Reading a Nanobody Interface, One Substitution at a Time

A tyrosine with a proline before it and an isoleucine and a second proline after it gives this binding site its character. It lies on a loop of the target, the UDP-glucose/GDP-mannose dehydrogenase C-terminal domain-containing protein from Bacteria. Close by runs a strand on which two glutamates flank a methionine, and the chain continues from there into a loop of cysteine, valine, isoleucine and aspartate. A binder therefore meets greasy, aromatic and acidic surface within a small area.

The binder is a nanobody, a single antibody domain that reaches its target mainly through three loops, CDR1, CDR2 and CDR3. Residues are numbered sequentially along each chain as shown, not by an antibody numbering scheme.

Target sequence: MPRHVIGLIQDGLNEYEKAIKGSKILIIGVAYKPDIDDIRESPALDIIGLLKRKGADVVYHDPYIPQLIVEETFEMECVIDLNGAVSDADCVVIVTNHSNYDYEAILAASKCIVDTRNALGQLGRNNPKVFRL

Starting nanobody sequence: EVQLQESGGGLVQAGGSLRLSCAASGRTDSTYSYGWFRQAPGKEREFVAEIFVRRGSTYYADSVKGRFTISRDNAKNTVYLQMNSLKPEDTAVYYCAALEFVGGAKIYWGQGTQVTVSS

Predicted structure:
């Protein structure tokens, strides 16, 4: 699953003639399941690790996970400004579909968005910004 | 709950410098990061900079990167924003913010301090 998500991210960035290297990528949701504070075995950790090794500038937001470490090397902390991070990102990636996110607002502010959980539902249909599993 | 008080705003000529301060008081033990945001007349509040309490790592909006520096004095619970090479476009009310995790993420805001950059 994580490598397939990387492929979707590259597809999204390609529409703007960008490589993963040097791109700003926002991960939305890093908990293992929606609405919990457990990150163990979350696919977000593998996705972040792959992106970091490809030279992306990765940040994340999760209302339940204040900090994380990937591969005992990449320490990261939840950004304060979700809305600004969405609009600044070259690609937004929804990994955990927490129920307290405003997905319509996130979609509207995104340049492109990869949805790994069908968090967007009908909002993501026929939208050229949206790349789905 | 954390309480935030900004100071140091004022009038400055383009190309000049100004340093903002944000004193944090009350309950600060749940604070994971502090940030600066700004709001120009008729615009939405926008992110400027963030500093994380534990590691001291920082993030900046592209529009201020290289010109602004966020820092923190741990002993005083005070956050600073050093603003260099100021432009008229930097004119705004600047707000200090704190990110806390208490039953989930929550942002607390200061009252704001006016920065005016004249050409």
């Amino acid at each position: 699953m994580p490598r397939h998500v990387i492929g979707l991210i590259q597809d999204g960035l390609n529409e703007y003639e960008k490589a993963i290297k040097g791109s700003k990528i926002l991960i939305i949701g890093v908990a293992y399941k929606p609405d919990i504070d457990d990150i163990r075995e979350s696919p977000a950790l593998d996705i972040i690790g792959l992106l970091k090794r490809k030279g992306a500038d990765v940040v994340y937001h999760d209302p339940y996970i204040p900090q994380l470490i990937v591969e005992e090397t990449f320490e990261m902390e939840c950004v304060i400004d979700l809305n600004g991070a969405v609009s600044d990102a070259d690609c937004v990636v929804i990994v955990t579909n927490h129920s307290n996110y405003d997905y319509e607002a996130i979609l509207a502010a995104s340049k492109c968005i990869v949805d790994t959980r069908n968090a967007l539902g009908q909002l993501g249909r026929n939208n050229p910004k949206v790349f789905r599993l | 709950e954390v309480q935030l008080q900004e100071s140091g705003g004022g009038l400055v000529q383009a190309g000049g410098s100004l340093r903002l301060s944000c004193a944090a008081s009350g309950r600060t033990d749940s604070t994971y990061s502090y940030g600066w945001f700004r709001q120009a007349p008729g615009k939405e509040r926008e992110f400027v900079a963030e500093i994380f309490v534990r590691r001291g790592s920082t993030y900046y909006a592209d529009s201020v990167k290289g010109r602004f520096t966020i820092s923190r004095d741990n002993a005083k619970n005070t956050v600073y924003l050093q603003m260099n090479s100021l432009k008229p476009e930097d004119t705004a009310v600047y707000y200090c913010a704190a990110l806390e995790f208490v039953g989930g993420a929550k942002i607390y805001w200061g009252q704001g301090t006016q920065v005016t950059v004249s050409s």

The tyrosine is the target's Y64, in the run P63, Y64, I65, P66. The acidic strand carries E75 and E77, and the loop after it holds C78, V79, I80 and D81. In the starting model, the binder's F101, in CDR3, lies against the tyrosine loop and C78. Its R54 and R55, in CDR2, pair with the target's glutamates, and its E50 hydrogen-bonds to the backbone of I80. Y32, in CDR1, rests on P66.

The structures and the outcomes alike are computed, not measured: each effect is inferred by comparing how a structure prediction model rates the interfaces. Whether any of these nanobodies really binds is unknown. Each variant below is built on the parent sequence, meaning the best design so far, and replaces it only if it is predicted to do better.

1. F52Y/R54D, compared with the parent sequence, is predicted to reduce affinity for the target. Both positions are in CDR2. Y52 keeps the contact that F52 makes with the target's E77 and C78, and adds a hydrogen bond to the backbone of C78. R54 forms salt bridges with E75 and E77 and a hydrogen bond to Q67, whereas D54 only grazes Q67. Nearby, the binder's S57 gains a hydrogen bond to E77, which evidently does not make up the difference. A likely reason is that an aspartate brings negative charge to a surface that is already acidic, though the two substitutions are not tested apart. The parent sequence stays as it was.

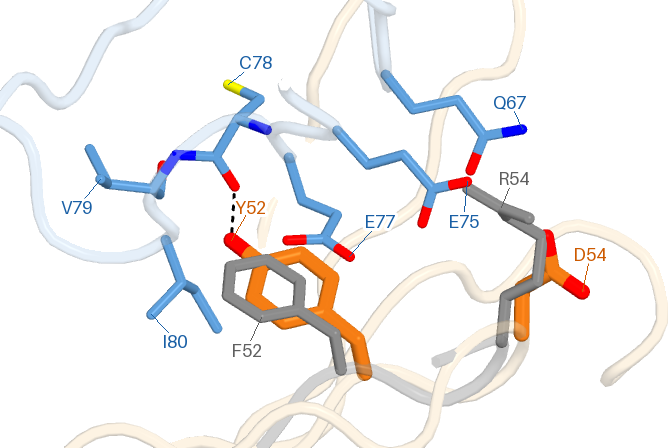
Close-up of F52Y/R54D, with the old side chains in gray, the new ones in orange and the target's Q67, E75, E77, C78, V79 and I80 in blue. Throughout, dashed lines are the polar contacts of just the one model drawn; only those that persist from model to model count as bonds in the text.

2. The G104P variant is predicted to bind more strongly than the parent sequence. Position 104 is in CDR3, near the target's tyrosine loop. Glycine has no side chain and makes only marginal contact with P63. The proline that replaces it rests against Y64. The gain plausibly comes from placing a nonpolar side chain beside an aromatic one, where before there was almost nothing. G104P is carried forward, so P104 is now part of the parent sequence.

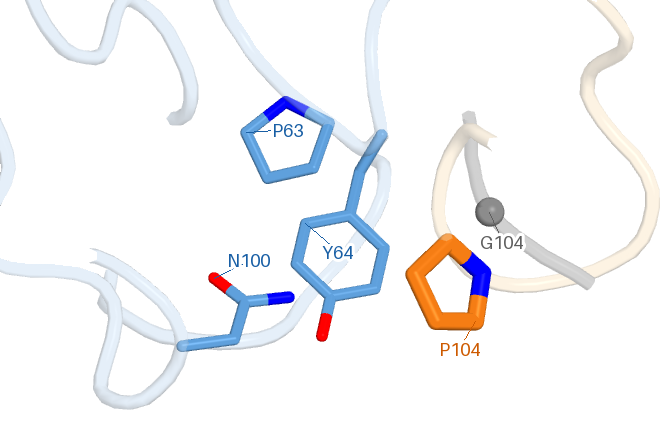
Close-up of G104P, with the target's P63, Y64 and N100.

3. F101Y is predicted to leave a far weaker binder than the parent sequence. F101, in CDR3, touches P63, Y64, I65, P66 and C78 of the target. Y101 still covers the four loop residues and gains a hydrogen bond to the backbone of the target's D62, but its contact with C78 is gone. The two side chains differ by a single hydroxyl group, so the likely problem is a polar group placed in mostly greasy surroundings. The lesson is that an added hydrogen bond does not guarantee a better interface. The substitution is not kept.

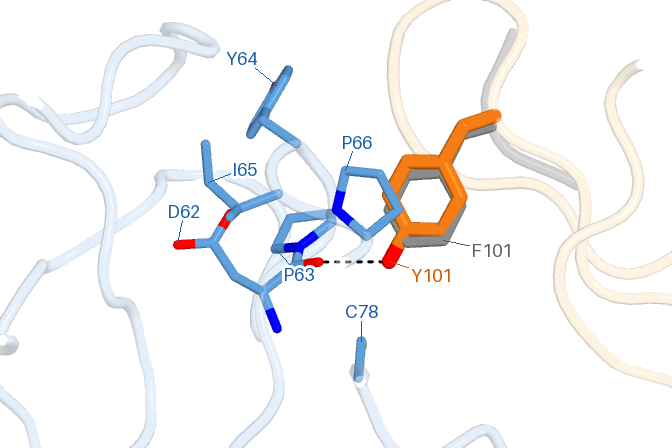
Close-up of F101Y, with the target's D62, P63, Y64, I65, P66 and C78.

4. With Y32K/S57Q installed, the binder will, by prediction, prove roughly equivalent to the parent sequence. Position 32 is in CDR1, and K32 lies against the target's P66 much as Y32 does. Position 57 is in CDR2, where neither the serine nor the glutamine holds a lasting contact with the target. The matching outcome fits the matching contacts: the long carbon chain of a lysine can probably cover a proline about as well as a tyrosine ring can. With nothing gained, the parent sequence is unchanged.

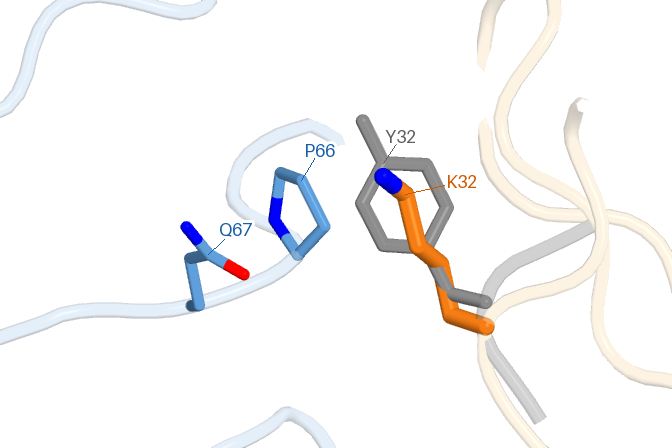
Close-up of Y32K/S57Q, with the target's P66 and Q67.

5. E100A/K106E, compared with the parent sequence, is predicted to enhance affinity for the target. Both positions are in CDR3, one on each side of the cluster formed by F101, P104 and A105. Neither the old side chains nor the new ones keep a steady contact with the target, so the contacts do not explain the improvement. Nor can it be assigned to one substitution, since the two are only tried together. Both are carried forward, and the parent sequence now holds A100, P104 and E106.

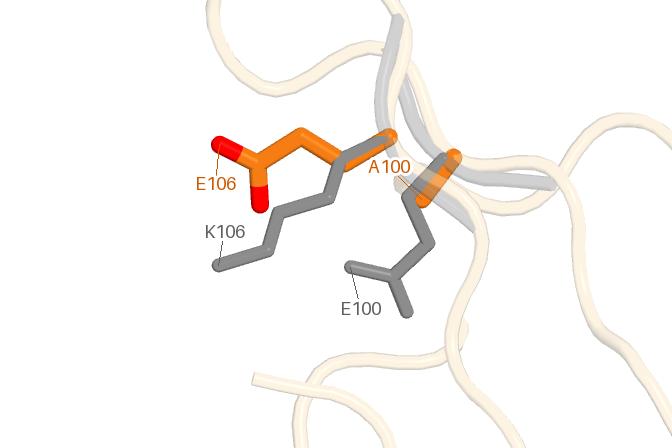
Close-up of E100A/K106E, where no target residue is close enough to be drawn.

6. The Y32M/F101L variant is predicted to bind far less strongly than the parent sequence. It changes CDR1 and CDR3 together. In the parent sequence, Y32 covers the target's P66, while F101 spans P63 to P66 and reaches C78. For the variant, the model cannot settle on a trustworthy arrangement, so no new contacts can be read for either residue. Leucine is greasy but smaller than phenylalanine and has no ring, which may leave the tyrosine loop poorly covered. The methionine could also contribute, and this pairing cannot separate the two. Neither substitution is kept.

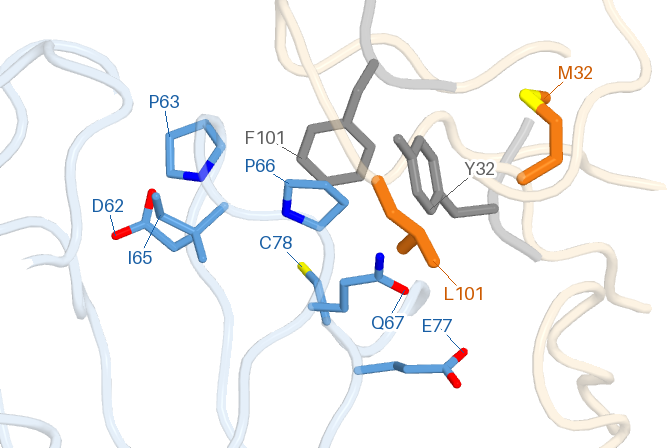
Close-up of Y32M/F101L, laid onto the earlier design's pose, with the target's D62, P63, I65, P66, Q67, E77 and C78.

7. S33Y is predicted to leave a much weaker binder than the parent sequence. S33 is in CDR1, where it just brushes the target's I80. With tyrosine there, the model no longer yields a dependable complex. The simplest inference concerns size: a large aromatic side chain is put where a small one sits close to the target, and there may be no room for it. A position with little contact of its own can still matter if it has to stay small. The parent sequence keeps its serine.

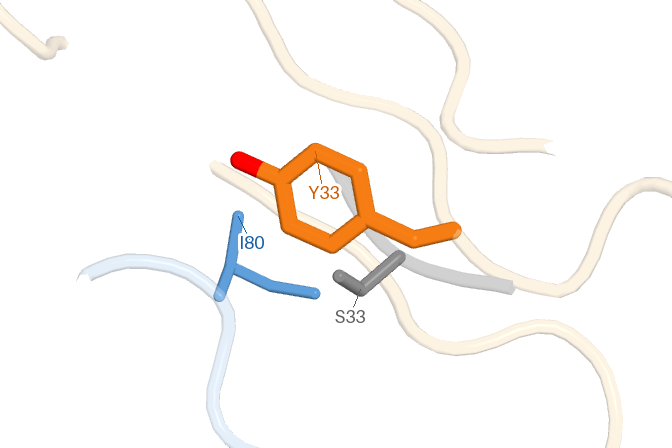
Close-up of S33Y, with the target's I80.

8. With I107V installed, the binder will, by prediction, prove about equivalent to the parent sequence. I107 is near the end of CDR3 and lies against the target's I80. V107 does the same. Valine is slightly smaller than isoleucine but just as nonpolar, so the greasy contact probably survives the trim. The substitution brings no advantage, and the isoleucine stays.

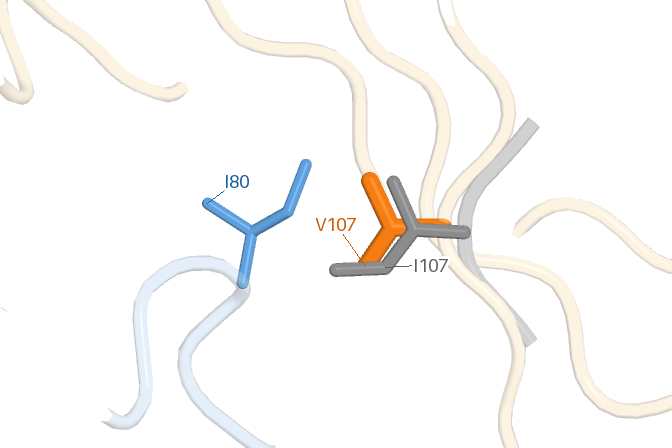
Close-up of I107V, with the target's I80.

9. Y32N, compared with the parent sequence, is predicted to enhance affinity for the target. At this CDR1 position, Y32 touches P66 without hydrogen-bonding to it. N32 stays against the same proline and also forms a hydrogen bond to its backbone. A short polar side chain that can both touch the proline and hydrogen-bond beside it is a reasonable explanation for the gain. Y32N is carried forward, joining A100, P104 and E106 in the parent sequence.

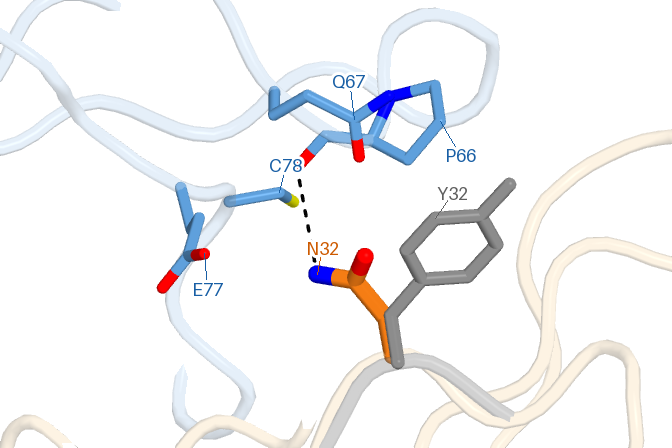
Close-up of Y32N, with the target's P66, Q67, E77 and C78.

10. The P104V variant is predicted to bind about as strongly as the parent sequence. P104, in CDR3, rests against the target's Y64, and V104 touches both Y64 and P63. The extra neighbor brings no predicted benefit. Since the two side chains perform alike, what counts here may be nonpolar surface beside the tyrosine rather than anything peculiar to proline. The proline remains.

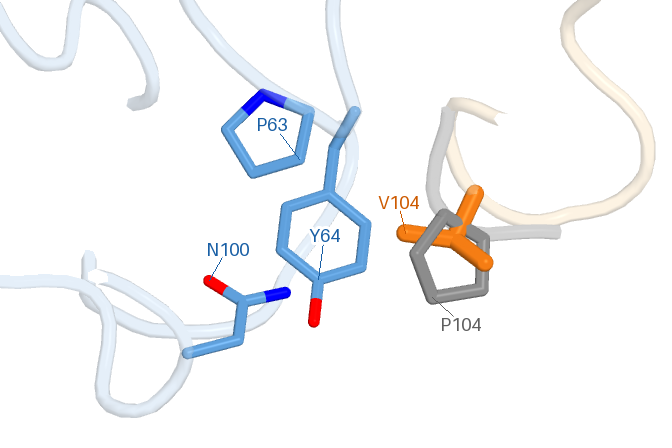
Close-up of P104V, with the target's P63, Y64 and N100.

11. E50Y/R55K is predicted to leave a far weaker binder than the parent sequence. Both positions are in CDR2. E50 lies against the target's V79 and I80 and hydrogen-bonds to the backbone of I80; Y50 keeps the packing but loses the hydrogen bond. R55 contacts E75, hydrogen-bonds to its backbone and forms salt bridges with both E75 and E77, while K55 keeps only a salt bridge with E75. The damage spreads, too: the binder's F37 and F47 lose their contact with I80, and its D62 loses a salt bridge with the target's K24. Fewer polar and charged links probably account for the drop, but the share of each substitution is unknown. The parent sequence stands.

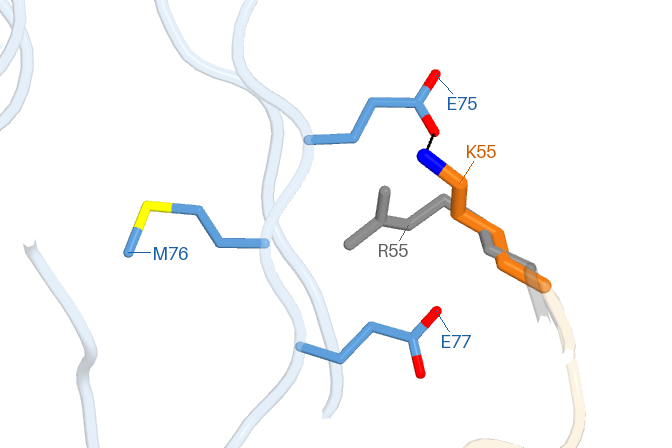
Close-up of R55K from the E50Y/R55K variant, with the target's E75, M76 and E77.

12. With A105S installed, the binder will, by prediction, prove much the same as the parent sequence. A105, in CDR3, lies against the target's P63 and is joined to it by a hydrogen bond from backbone to backbone. S105 keeps both contacts. Because that hydrogen bond does not involve the side chain, a small change such as alanine to serine can plausibly leave it alone. The alanine is retained.

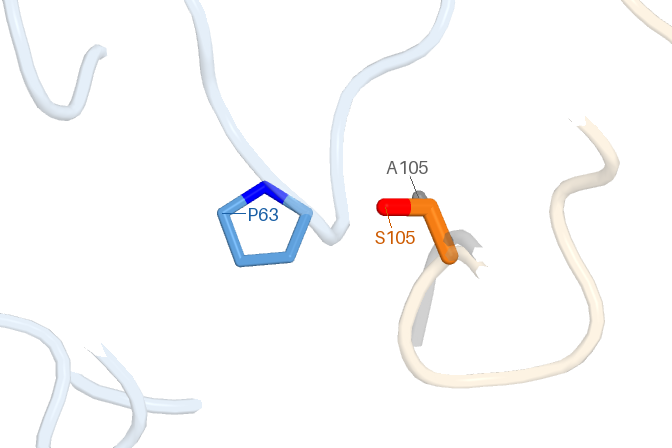
Close-up of A105S, with the target's P63.

13. A97W, compared with the parent sequence, is predicted to reduce affinity for the target severely. A97 is at the start of CDR3 and makes only slight contact with the target's I80. Once tryptophan replaces it, the predicted complex is no longer reliable enough to read contacts from. Exchanging one of the smallest side chains for the largest probably demands space that this part of the interface lacks. The substitution is dropped.

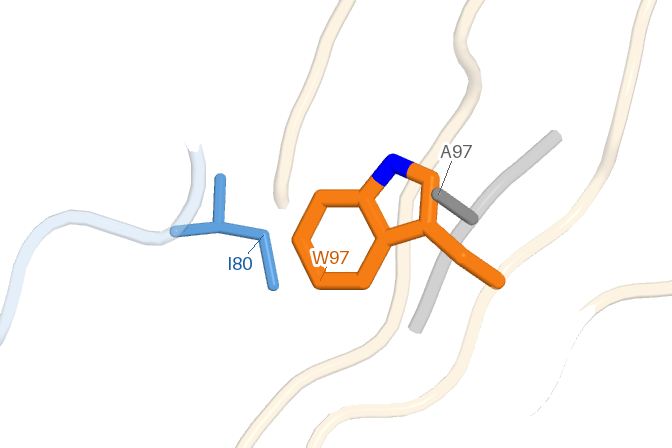
Close-up of A97W, with the target's I80.

14. The N32M variant is predicted to bind less strongly than the parent sequence. N32, in CDR1, touches the target's P66 and hydrogen-bonds to its backbone. M32 still covers P66 and extends to Q67, but it makes no hydrogen bond. Methionine's nonpolar side chain is probably a poor replacement for a polar one here, and the wider contact does not seem to compensate. The asparagine stays.

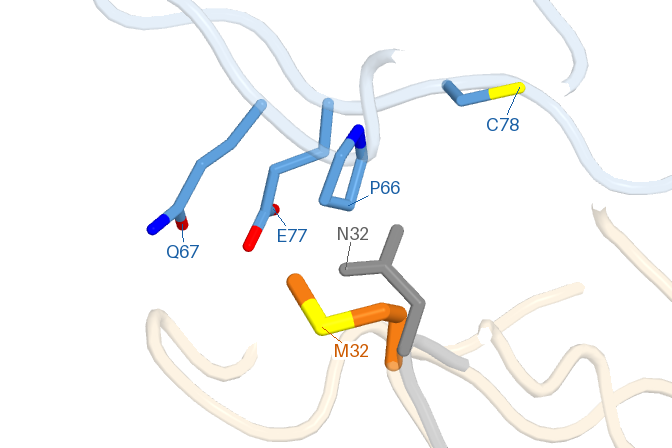
Close-up of N32M, with the target's P66, Q67, E77 and C78.

15. F101A is predicted to leave a far weaker binder than the parent sequence. F101, in CDR3, touches P63, Y64, I65, P66 and C78, more target residues than any other side chain in the binder. With alanine there, the model finds no arrangement it can stand behind. The likely reason is lost greasy surface, since a single methyl group cannot cover what an aromatic ring covers. The phenylalanine is kept.

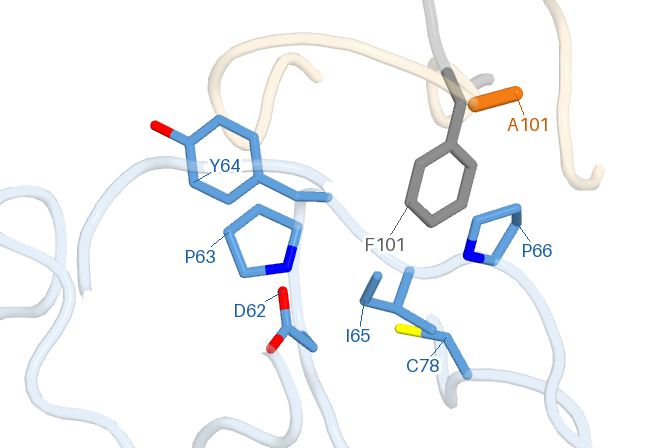
Close-up of F101A, with the target's D62, P63, Y64, I65, P66 and C78.

16. With E50W installed, the binder will, by prediction, prove far inferior to the parent sequence. E50, in CDR2, sits against V79 and I80 and hydrogen-bonds to the backbone of I80. For W50, the model gives no binding arrangement worth trusting. Tryptophan is bulky and lacks glutamate's charged, hydrogen-bonding group, and either difference could be to blame. The glutamate remains.

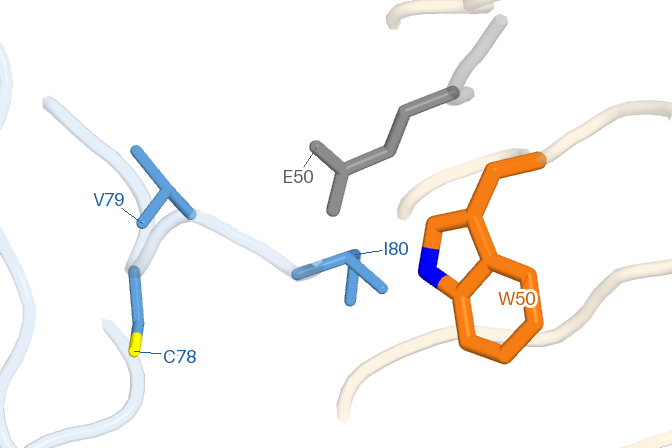
Close-up of E50W, with the target's C78, V79 and I80.

17. G35D, compared with the parent sequence, is predicted to reduce affinity for the target drastically. G35, in CDR1, makes only fleeting contact with the target's I80. Aspartate in its place leaves the model without a convincing complex. The substitution adds both bulk and negative charge beside a greasy isoleucine, and either could plausibly be harmful. The glycine stays.

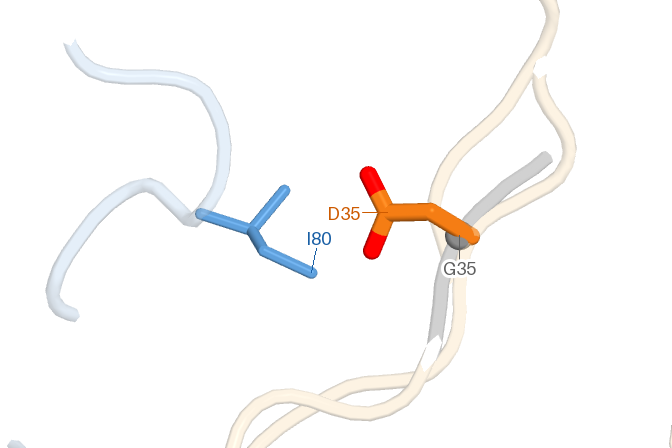
Close-up of G35D, with the target's I80.

The best design overall is therefore the parent sequence that carries Y32N, E100A, G104P and K106E. It is predicted to bind far more strongly than the starting nanobody, and its modelled interface is a confident one.

Final nanobody sequence: EVQLQESGGGLVQAGGSLRLSCAASGRTDSTNSYGWFRQAPGKEREFVAEIFVRRGSTYYADSVKGRFTISRDNAKNTVYLQMNSLKPEDTAVYYCAALAFVGPAEIYWGQGTQVTVSS

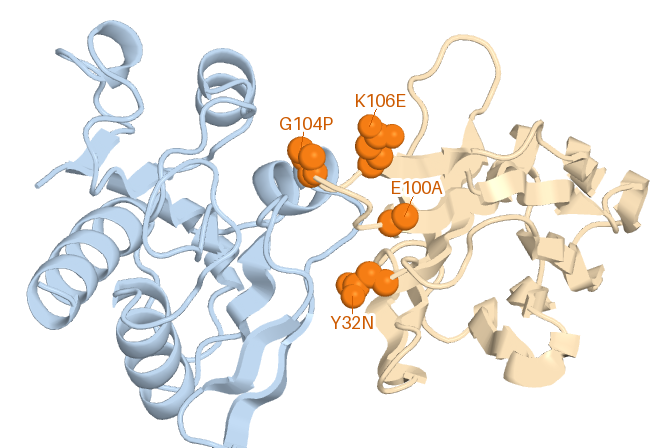
The whole final complex, with the target in pale blue, the binder in pale orange and the side chains that differ from the start shown as orange spheres.

What this target wants from a binder, as far as the predictions go, is a greasy center with well-placed polar and charged partners around it. The center belongs to F101. Tyrosine and alanine there are each predicted to be far worse, as is leucine when paired with Y32M, so the predictions favor phenylalanine against the tyrosine loop and C78. Beside it, position 104 favors a nonpolar side chain touching Y64; proline and valine are predicted to do about equally well. Position 105 tolerates alanine or serine, both of which keep the backbone link to P63. Position 107 accepts isoleucine or valine against I80.

At position 32, the predictions favor asparagine, which both touches P66 and hydrogen-bonds to its backbone. Tyrosine, lysine and methionine can cover that proline, but without the hydrogen bond they appear less favorable.

CDR2 supplies the polar and charged partners. E50 is best left alone: tryptophan is predicted to be far worse, and so is tyrosine, though only in company with R55K. The arginines at 54 and 55 suit the target's E75 and E77, and adding negative charge near those glutamates looks unwise. That advice is more tentative, because both arginines are altered only alongside another substitution.

The predictions also warn against bulk near I80. Serine at 33, glycine at 35 and alanine at 97 contribute little contact themselves, yet the larger replacements tried there are all predicted to be very damaging. Finally, E100A/K106E is favored as a pair for reasons the contacts do not reveal, a reminder that a substitution can be predicted to help without touching the target at all.